# Antibody Fv variants against an ADF-H domain-containing protein from Pyronemataceae

Target sequence: MSSSGVTLPLSQEALEALSLMRAGGFVNLVQLAINMEKETIELAGASTSAIRDFTHVIADDSPRFSFFVFKRELPDVPVFIYTCPPDSKIKEKMLYASCRASVVAQVEQECGLRISRKLEATNPEEIGEAQLIEELHPKKIEKVSFARPKRPGRR

Starting Fv: VH: QVQLQQPGAELVKPGASVKLSCKASGYTSTVYFNNWVKQRPGQGLEWIGNILPKTGNTNYNERFKSKATLTVDTSSSTAYMQLSSLTSDDSAVYYCARLPLSDFYLDYWGQGTLVTVSA VL: EIVMTQAAPSVPVTPGESVSISCRSSKSLLYSEEYNLLYWFLQRPGQSPQLLIYRASNRFSGVPDRFSGSGSGTAFTLRISRVEAEDVGVYYCLQQSELPFTFGAGTKLELK

The two are predicted to dock like this:
């Protein structure tokens, strides 16, 4: 990416929540937010949440860095979700975008999580179970008949 | 040194609601889930749910989701559990206990509040 | 929901004997990095539960070393060597691997 990265420190409680998610099990969603005044990345949420509940749990009026463990028959792997609502302040949007790569790197280094997929959305309701499954297992293509090419002309 | 203070008893009528308190005291900067546990007389322990006071996130046992509502008042370091539509089945001791993020064990428990539902 | 089974509802013991209390889970409590999210509590008569053992085998601060925990996956044991009168009460196992947290039904330790 062409933007220079910005690294802000993770707070101790953010690190503890992420470590709990790796080791403890019941926390499958950790949300982080930038404290613009302290210039730190702080804990904004720690919960057990289903994807259908993201609209109630993940903020829809400000950006969030979220870490989610998708627990189904698939391997349990952390997924990074960056949400950036359209009404967010310009300064916030720019700072979150600048920190995005470094926050993932810090989480992998400091908490021992291996992020398998990175998703981006404007709001939490765009995150669906089918979308997440596709990101983890991108190929499920059966042999299909060709989509017919549109014939030029009238008829 | 950390203490979770709960009132000792509440006597309530069927159909009413009660709001139980759990006040944390002592010096701590620890971020923790506040947990609630039910114990009927002479019976075992049931986990009701927890709340993370720093963020307000709640997690409920589905069996209690229509019965219990967990809240916090961060200015007074007090967690609350409201029990609604009380019946005799709700007569029990209700404990609060903390679960620190750092250690992930229920290290401090309140003394419990005995709720008696009686006409 | 994970079912926790303590098969013995009570265990009679003579002071000075050693005893073991068993707990089984319907699903493995073992995670990556080999953490078993299994906990043991003692509730003495008229008291709140108190933590004895965390993550299957670690004694909580202040717990005498005659208490020990072992096991992994779905089967766990609390051992009490040289039982003392103050050890009477009900012993509960608890899993914290997924919500809801669930306790075993308890095993009451009684002096003969």
């Amino acid at each position: 990416m062409s933007s220079s990265g910005v690294t802000l420190p993770l707070s101790q409680e953010a690190l503890e929540a992420l470590s709990l998610m790796r080791a403890g099990g019941f926390v499958n969603l950790v949300q982080l937010a930038i404290n613009m005044e302290k210039e730190t990345i702080e804990l904004a949420g720690a919960s057990t949440s289903a994807i259908r509940d993201f609209t109630h749990v993940i903020a829809d009026d400000s950006p969030r860095f979220s870490f989610f463990v998708f627990k189904r028959e698939l391997p349990d792997v952390p997924v990074f979700i960056y949400t950036c609502p359209p009404d967010s302040k310009i300064k916030e949007k720019m700072l979150y975008a600048s920190c995005r790569a470094s926050v993932v790197a810090q989480v992998e280094q400091e908490c021992g999580l291996r992020i398998s997929r990175k998703l981006e959305a404007t709001n939490p309701e765009e995150i669906g179970e089918a979308q997440l499954i596709e990101e983890l297992h991108p190929k499920k293509i059966e042999k299909v008949s060709f989509a017919r090419p549109k014939r030029p002309g009238r008829r | 040194q950390v203490q979770l203070q709960q009132p000792g008893a509440e006597l309530v009528k069927p159909g009413a609601s009660v709001k139980l308190s759990c006040k944390a005291s002592g010096y701590t900067s620890t971020v923790y889930f506040n947990n609630w546990v039910k114990q009927r007389p002479g019976q075992g322990l049931e986990w009701i749910g927890n709340i993370l006071p720093k963020t307000g996130n709640t997690n409920y046992n589905e069996r209690f989701k229509s019965k219990a509502t967990l809240t916090v008042d961060t200015s007074s370091s007090t967690a609350y559990m409201q029990l609604s539509s009380l019946t005799s089945d709700d007569s029990a001791v209700y404990y609060c206990a903390r679960l620190p993020l750092s250690d992930f064990y229920l290290d401090y428990w309140g003394q419990g509040t005995l709720v008696t539902v009686s006409a | 929901e994970i079912v926790m089974t303590q098969a013995a509802p009570s265990v009679p013991v003579t002071p000075g004997e050693s005893v073991s209390i068993s707990c089984r889970s319907s699903k493995s409590l073992l995670y990556s990095e080999e953490y078993n999210l299994l906990y043991w509590f003692l509730q003495r008569p008229g008291q709140s539960p108190q933590l004895l053992i965390y993550r299957a085998s670690n004694r909580f601060s202040g717990v005498p070393d005659r208490f020990s925990g072992s096991g992994s996956g779905t089967a766990f044991t609390l051992r009490i060597s040289r039982v003392e009168a103050e050890d009477v009460g009900v012993y509960y196992c608890l899993q914290q691997s997924e919500l809801p947290f669930t306790f075993g039904a308890g095993t009451k330790l009684e002096l003969k």

The site on this ADF-H domain-containing protein spans a helix (E13 to A23), the following loop (G24 to V27) and a strand region (A44 to T48). Target residues are unprefixed, while H: and L: mark the heavy and light chains, each numbered sequentially. Initially, CDR-H3 lies against the helix, CDR-H2 follows the strand, and H:F33, H:F104, L:L99 and L:F101 surround F26. All structures and binding outcomes are computed, and none has been checked by experiment.

## 1. H:N57S/L:S97A

H:N57 in CDR-H2 hydrogen-bonds to the A46 backbone and packs on A46 and S47, while L:S97 in CDR-L3 only grazes G24 to F26. The binder carrying H:N57S/L:S97A is predicted to outperform the starting design and becomes the running best.

H:S57 keeps the hydrogen bond, and L:A97 merely brushes G24. H:N59 now packs on S47, and L:Y31 hydrogen-bonds to D76. Serine may supply the bond with less crowding, but neither mutation is tested alone.

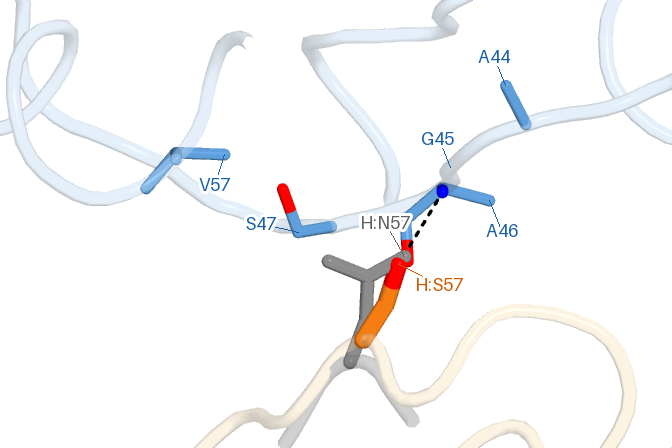
H:N57S beside A44 to S47, with the old side chain in gray, the new one in orange and target residues in blue. Each close-up shows one of several predicted models, with close polar atoms joined by dashes; a bond that most other predictions lack is treated as absent in the text.

## 2. H:L101I

H:L101 in CDR-H3 rests on E16 and A17 of the helix. If H:L101I is introduced, the predicted verdict is a large impairment, so leucine stays.

Isoleucine touches E13 and E16 but misses A17. H:L99 gains contact with F26, while the H:K54 salt bridge to E13 and the packing of H:F104 on F26 disappear. Branching nearer the backbone may fit this helix face poorly and shift neighboring residues.

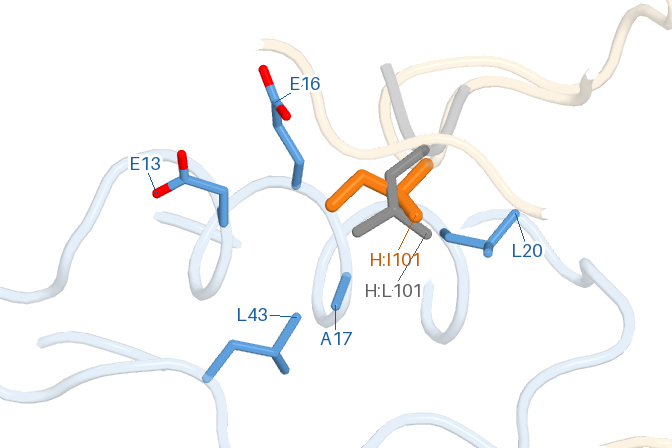
H:L101I with E13, E16, A17 and L20.

## 3. L:L37H

L:L37 in CDR-L1 makes only marginal contact with G24 and G25. Modelled binding of the L:L37H variant shows a gain over the running best, and the mutation is kept.

Histidine packs on G24 and hydrogen-bonds to the backbone of A23 and G24. H:F104 trades F26 for A23, and H:L99 picks up F26. This glycine-rich turn offers mostly backbone, which probably suits a polar ring better than leucine.

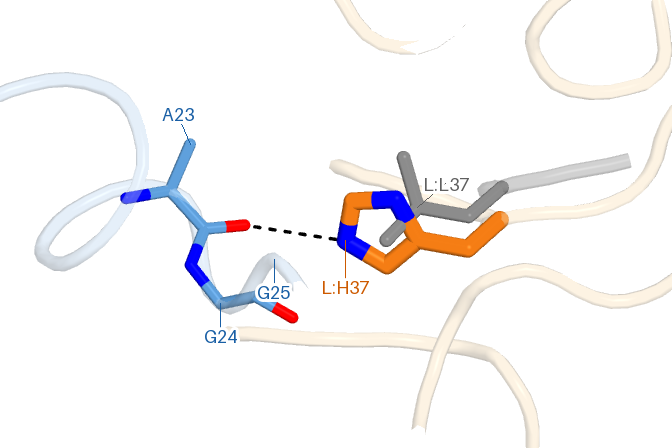
L:L37H with A23, G24 and G25.

## 4. L:L99F

L:L99 in CDR-L3 packs against F26 and T48. With L:L99F, the binder is predicted to fall far short of the running best, and the mutation is dropped.

The variant has no reliable bound pose, so its contacts cannot be read. A rigid aromatic ring may be too bulky here.

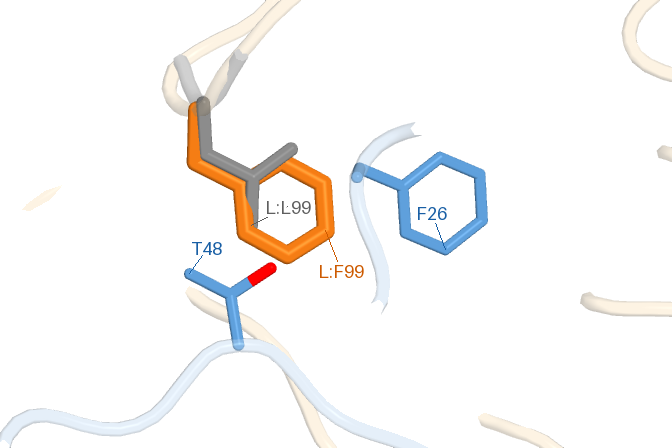
L:L99F with F26 and T48.

## 5. H:K54L

H:K54 in CDR-H2 packs on E13 and forms a salt bridge with it. Introducing H:K54L brings a predicted improvement and gives a new running best.

Leucine retains the E13 packing and adds L43. H:S57 gains packing on A46 as H:F33 loses it. Exposed salt bridges often contribute little because water competes for the charges, so nonpolar contact with L43 plausibly outweighs the lost pair.

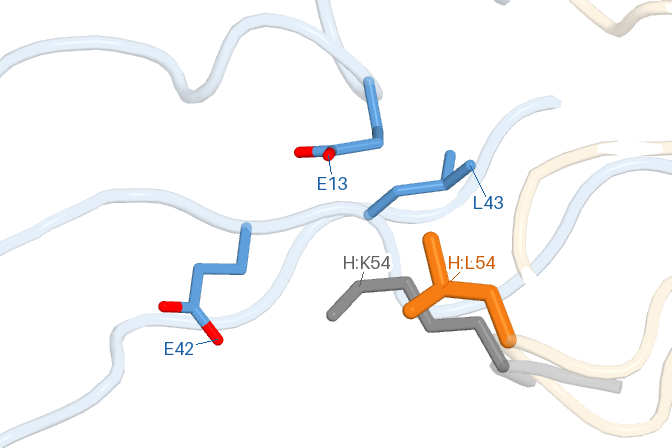
H:K54L with E13, E42 and L43.

## 6. L:Y31I

L:Y31 in CDR-L1 lies against A23, G24 and D76. For L:Y31I, computed binding is roughly at parity with the running best, which keeps its tyrosine.

Isoleucine reaches only G24. L:H37 loses its bond to A23, and H:S57 its packing on A46. These contacts appear to have some slack, since their loss has no clear cost.

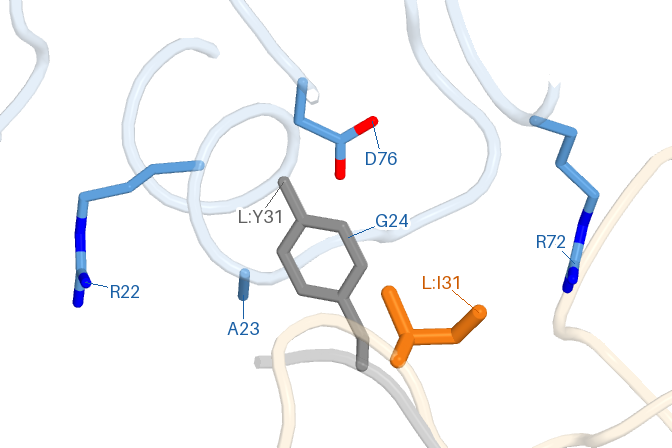
L:Y31I with R22, A23, G24, R72 and D76.

## 7. L:L99F

L:L99, still against F26 and T48, is replaced again, now with H:K54L present. This binder is predicted to underperform the running best by a wide margin and is set aside.

Here a pose is available: phenylalanine touches T48 but not F26, and L:H37 loses its bond to G24. The larger ring may displace the light chain from the loop, consistent with round 4.

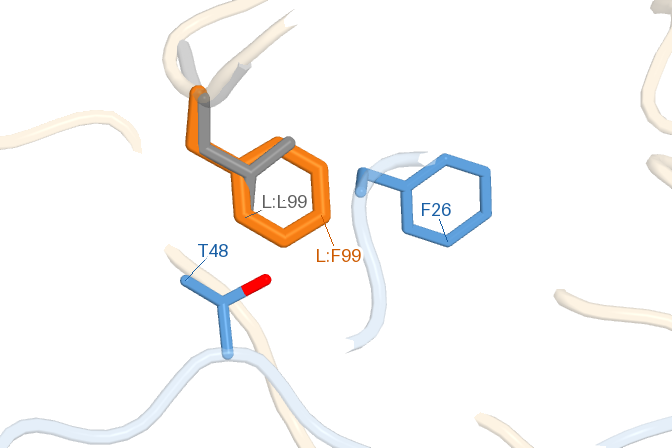
L:L99F with F26 and T48.

## 8. H:N50Y

H:N50 in CDR-H2 has only glancing contact with F26. If H:N50Y is introduced, the expected effect on binding is impairment, so asparagine remains.

Tyrosine packs on F26 and hydrogen-bonds to the backbone and side chain of T48. H:L52 also reaches A46, and L:Y35 bonds to R22. However, H:L54 leaves E13, and H:T55 leaves L43 and A44. The ring seems to gain its contacts by levering the tip of CDR-H2 away.

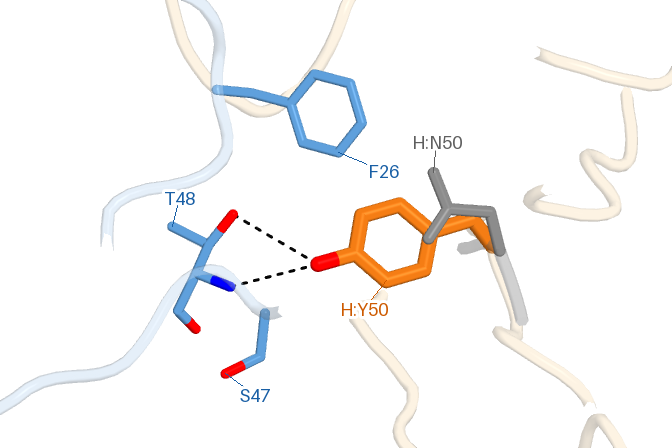
H:N50Y with F26, S47 and T48.

## 9. H:D103S/H:F104G/L:L99A

In CDR-H3, H:D103 has no persistent target contact, and H:F104 packs on L20, A23 and G25. L:L99 touches F26 and T48. Predicted binding of H:D103S/H:F104G/L:L99A shows a gain over the running best, and all three mutations are carried forward.

H:S103 remains out of steady contact, H:G104 only skims L20, and L:A99 keeps T48. H:F33 regains A46, while H:S57 loses its packing there. The contacts do not explain the gain. Less crowding, or less negative charge near an acidic helix, could contribute, but no mutation is isolated.

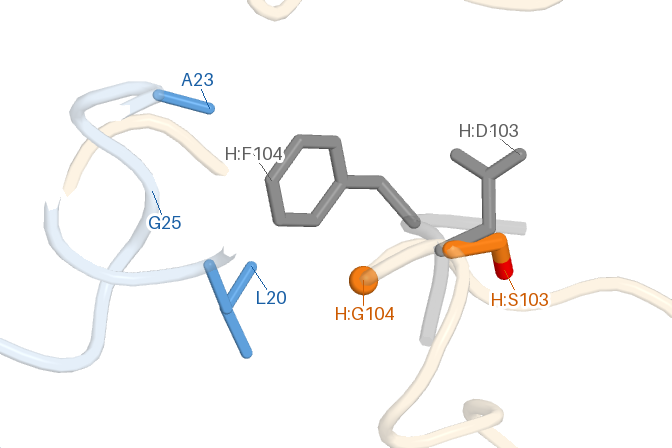
H:F104G and H:D103S with L20, A23 and G25.

## 10. H:F33V/L:H37N/L:E98F

H:F33 in CDR-H1 packs on F26, V27 and A46, L:H37 bonds to the A23 and G24 backbone, and L:E98 in CDR-L3 forms a salt bridge with R72. The triple variant is predicted to bind far worse than the running best and is discarded.

No dependable pose emerges. The mutations shrink a hydrophobic contact, shorten a hydrogen-bonding side chain and remove a charge, and any of these could be responsible.

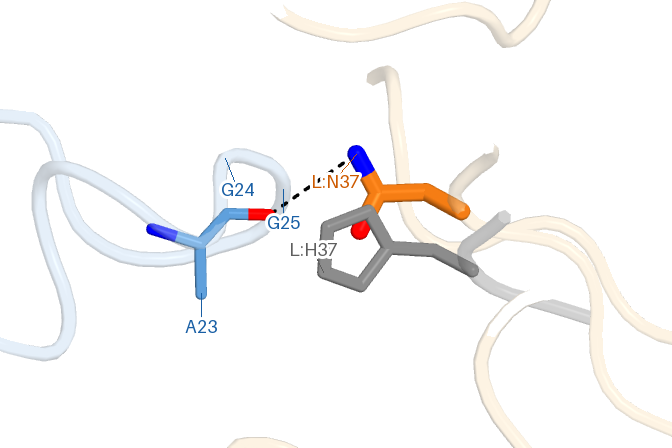
L:H37N with A23, G24 and G25.

## 11. H:F33A/H:S57W/H:L101F

H:F33 covers F26, V27 and A46, H:S57 bonds to the A46 backbone, and H:L101 lies along E13, E16 and A17. With all three replaced, the computed verdict is severe impairment, and the running best stands.

The binding geometry is uncertain. Alanine could leave a cavity while the new aromatic rings crowd the strand and helix, but these effects cannot be separated.

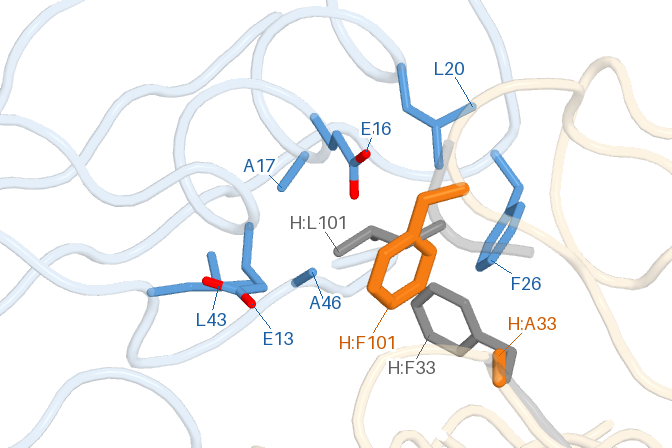
H:L101F and H:F33A, overlaid on the earlier design's pose, with E13, E16, A17, L20, F26 and A46.

## 12. H:F33P/L:F101V

H:F33 and L:F101 in CDR-L3 both pack on F26, with H:F33 also touching V27 and A46. Modelled binding of H:F33P/L:F101V shows a large loss relative to the running best, so neither mutation is kept.

Again no pose can be trusted. Removing both rings probably leaves F26 poorly covered, and proline may distort CDR-H1. Rounds 10 to 12 all replace H:F33, which suggests its importance without isolating it.

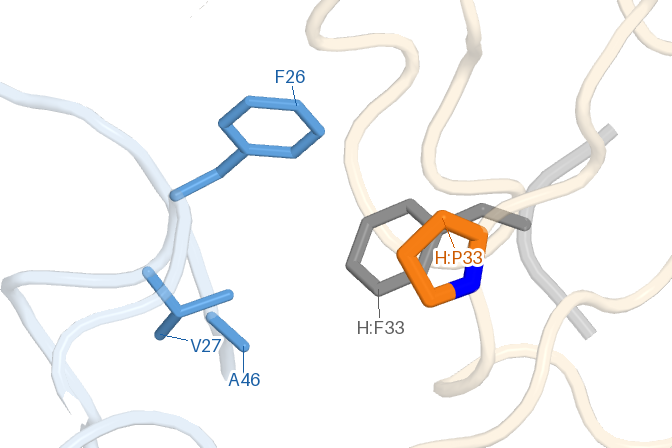
H:F33P with F26, V27 and A46.

## 13. L:A99V

L:A99 contacts T48 alone. The binder carrying L:A99V is predicted to roughly match the running best, and alanine is retained.

Valine keeps T48 and restores contact with F26, without clear benefit. The position appears to accept aliphatic side chains of several sizes, though not phenylalanine.

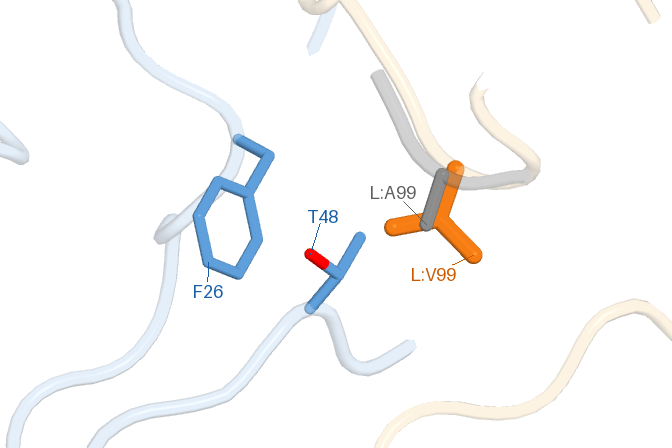
L:A99V with F26 and T48.

## 14. H:L99E

H:L99 in CDR-H3 packs on F26. If H:L99E is introduced, binding is expected to weaken, so leucine is kept.

Glutamate still touches F26, but H:F33 loses A46. Partly burying a carboxylate against a nonpolar ring likely carries a desolvation cost.

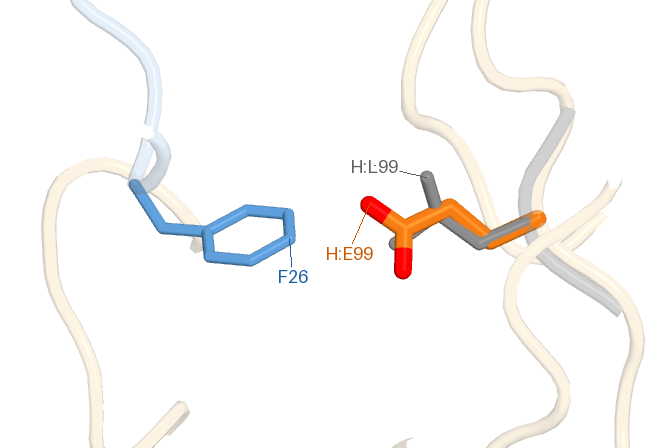
H:L99E with F26.

## Best design and target preferences

The best design comes from round 9 and carries H:K54L/H:N57S/H:D103S/H:F104G/L:L37H/L:S97A/L:L99A. Its modelled interface is confident, and it is predicted to bind far better than the starting Fv.

Final Fv: VH: QVQLQQPGAELVKPGASVKLSCKASGYTSTVYFNNWVKQRPGQGLEWIGNILPLTGSTNYNERFKSKATLTVDTSSSTAYMQLSSLTSDDSAVYYCARLPLSSGYLDYWGQGTLVTVSA VL: EIVMTQAAPSVPVTPGESVSISCRSSKSLLYSEEYNHLYWFLQRPGQSPQLLIYRASNRFSGVPDRFSGSGSGTAFTLRISRVEAEDVGVYYCLQQAEAPFTFGAGTKLELK

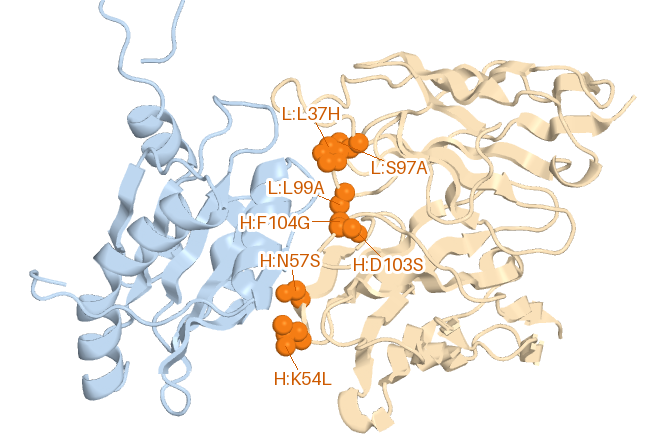
The whole final complex, with the target in pale blue, the binder in pale orange and side chains that differ from the start as orange spheres.

The predictions favor nonpolar cover for F26 from H:F33, H:L99 and L:F101, with leucine at H:101 on the helix and at H:54 between E13 and L43. Exposed target backbone suits polar partners: histidine at L:37 for A23 and G24, and H:S57 and H:N59 for A46 and T48. L:E98 pairs with R72, although its contribution is not tested alone. Small residues at H:103, H:104 and L:99 are favored as a group, and L:31 tolerates isoleucine.

The predictions disfavor aromatic bulk at L:99 or H:50, isoleucine at H:101, negative charge at H:99, and every tested combination that removes H:F33. Added contacts appear to help only when they leave the surrounding loops well seated.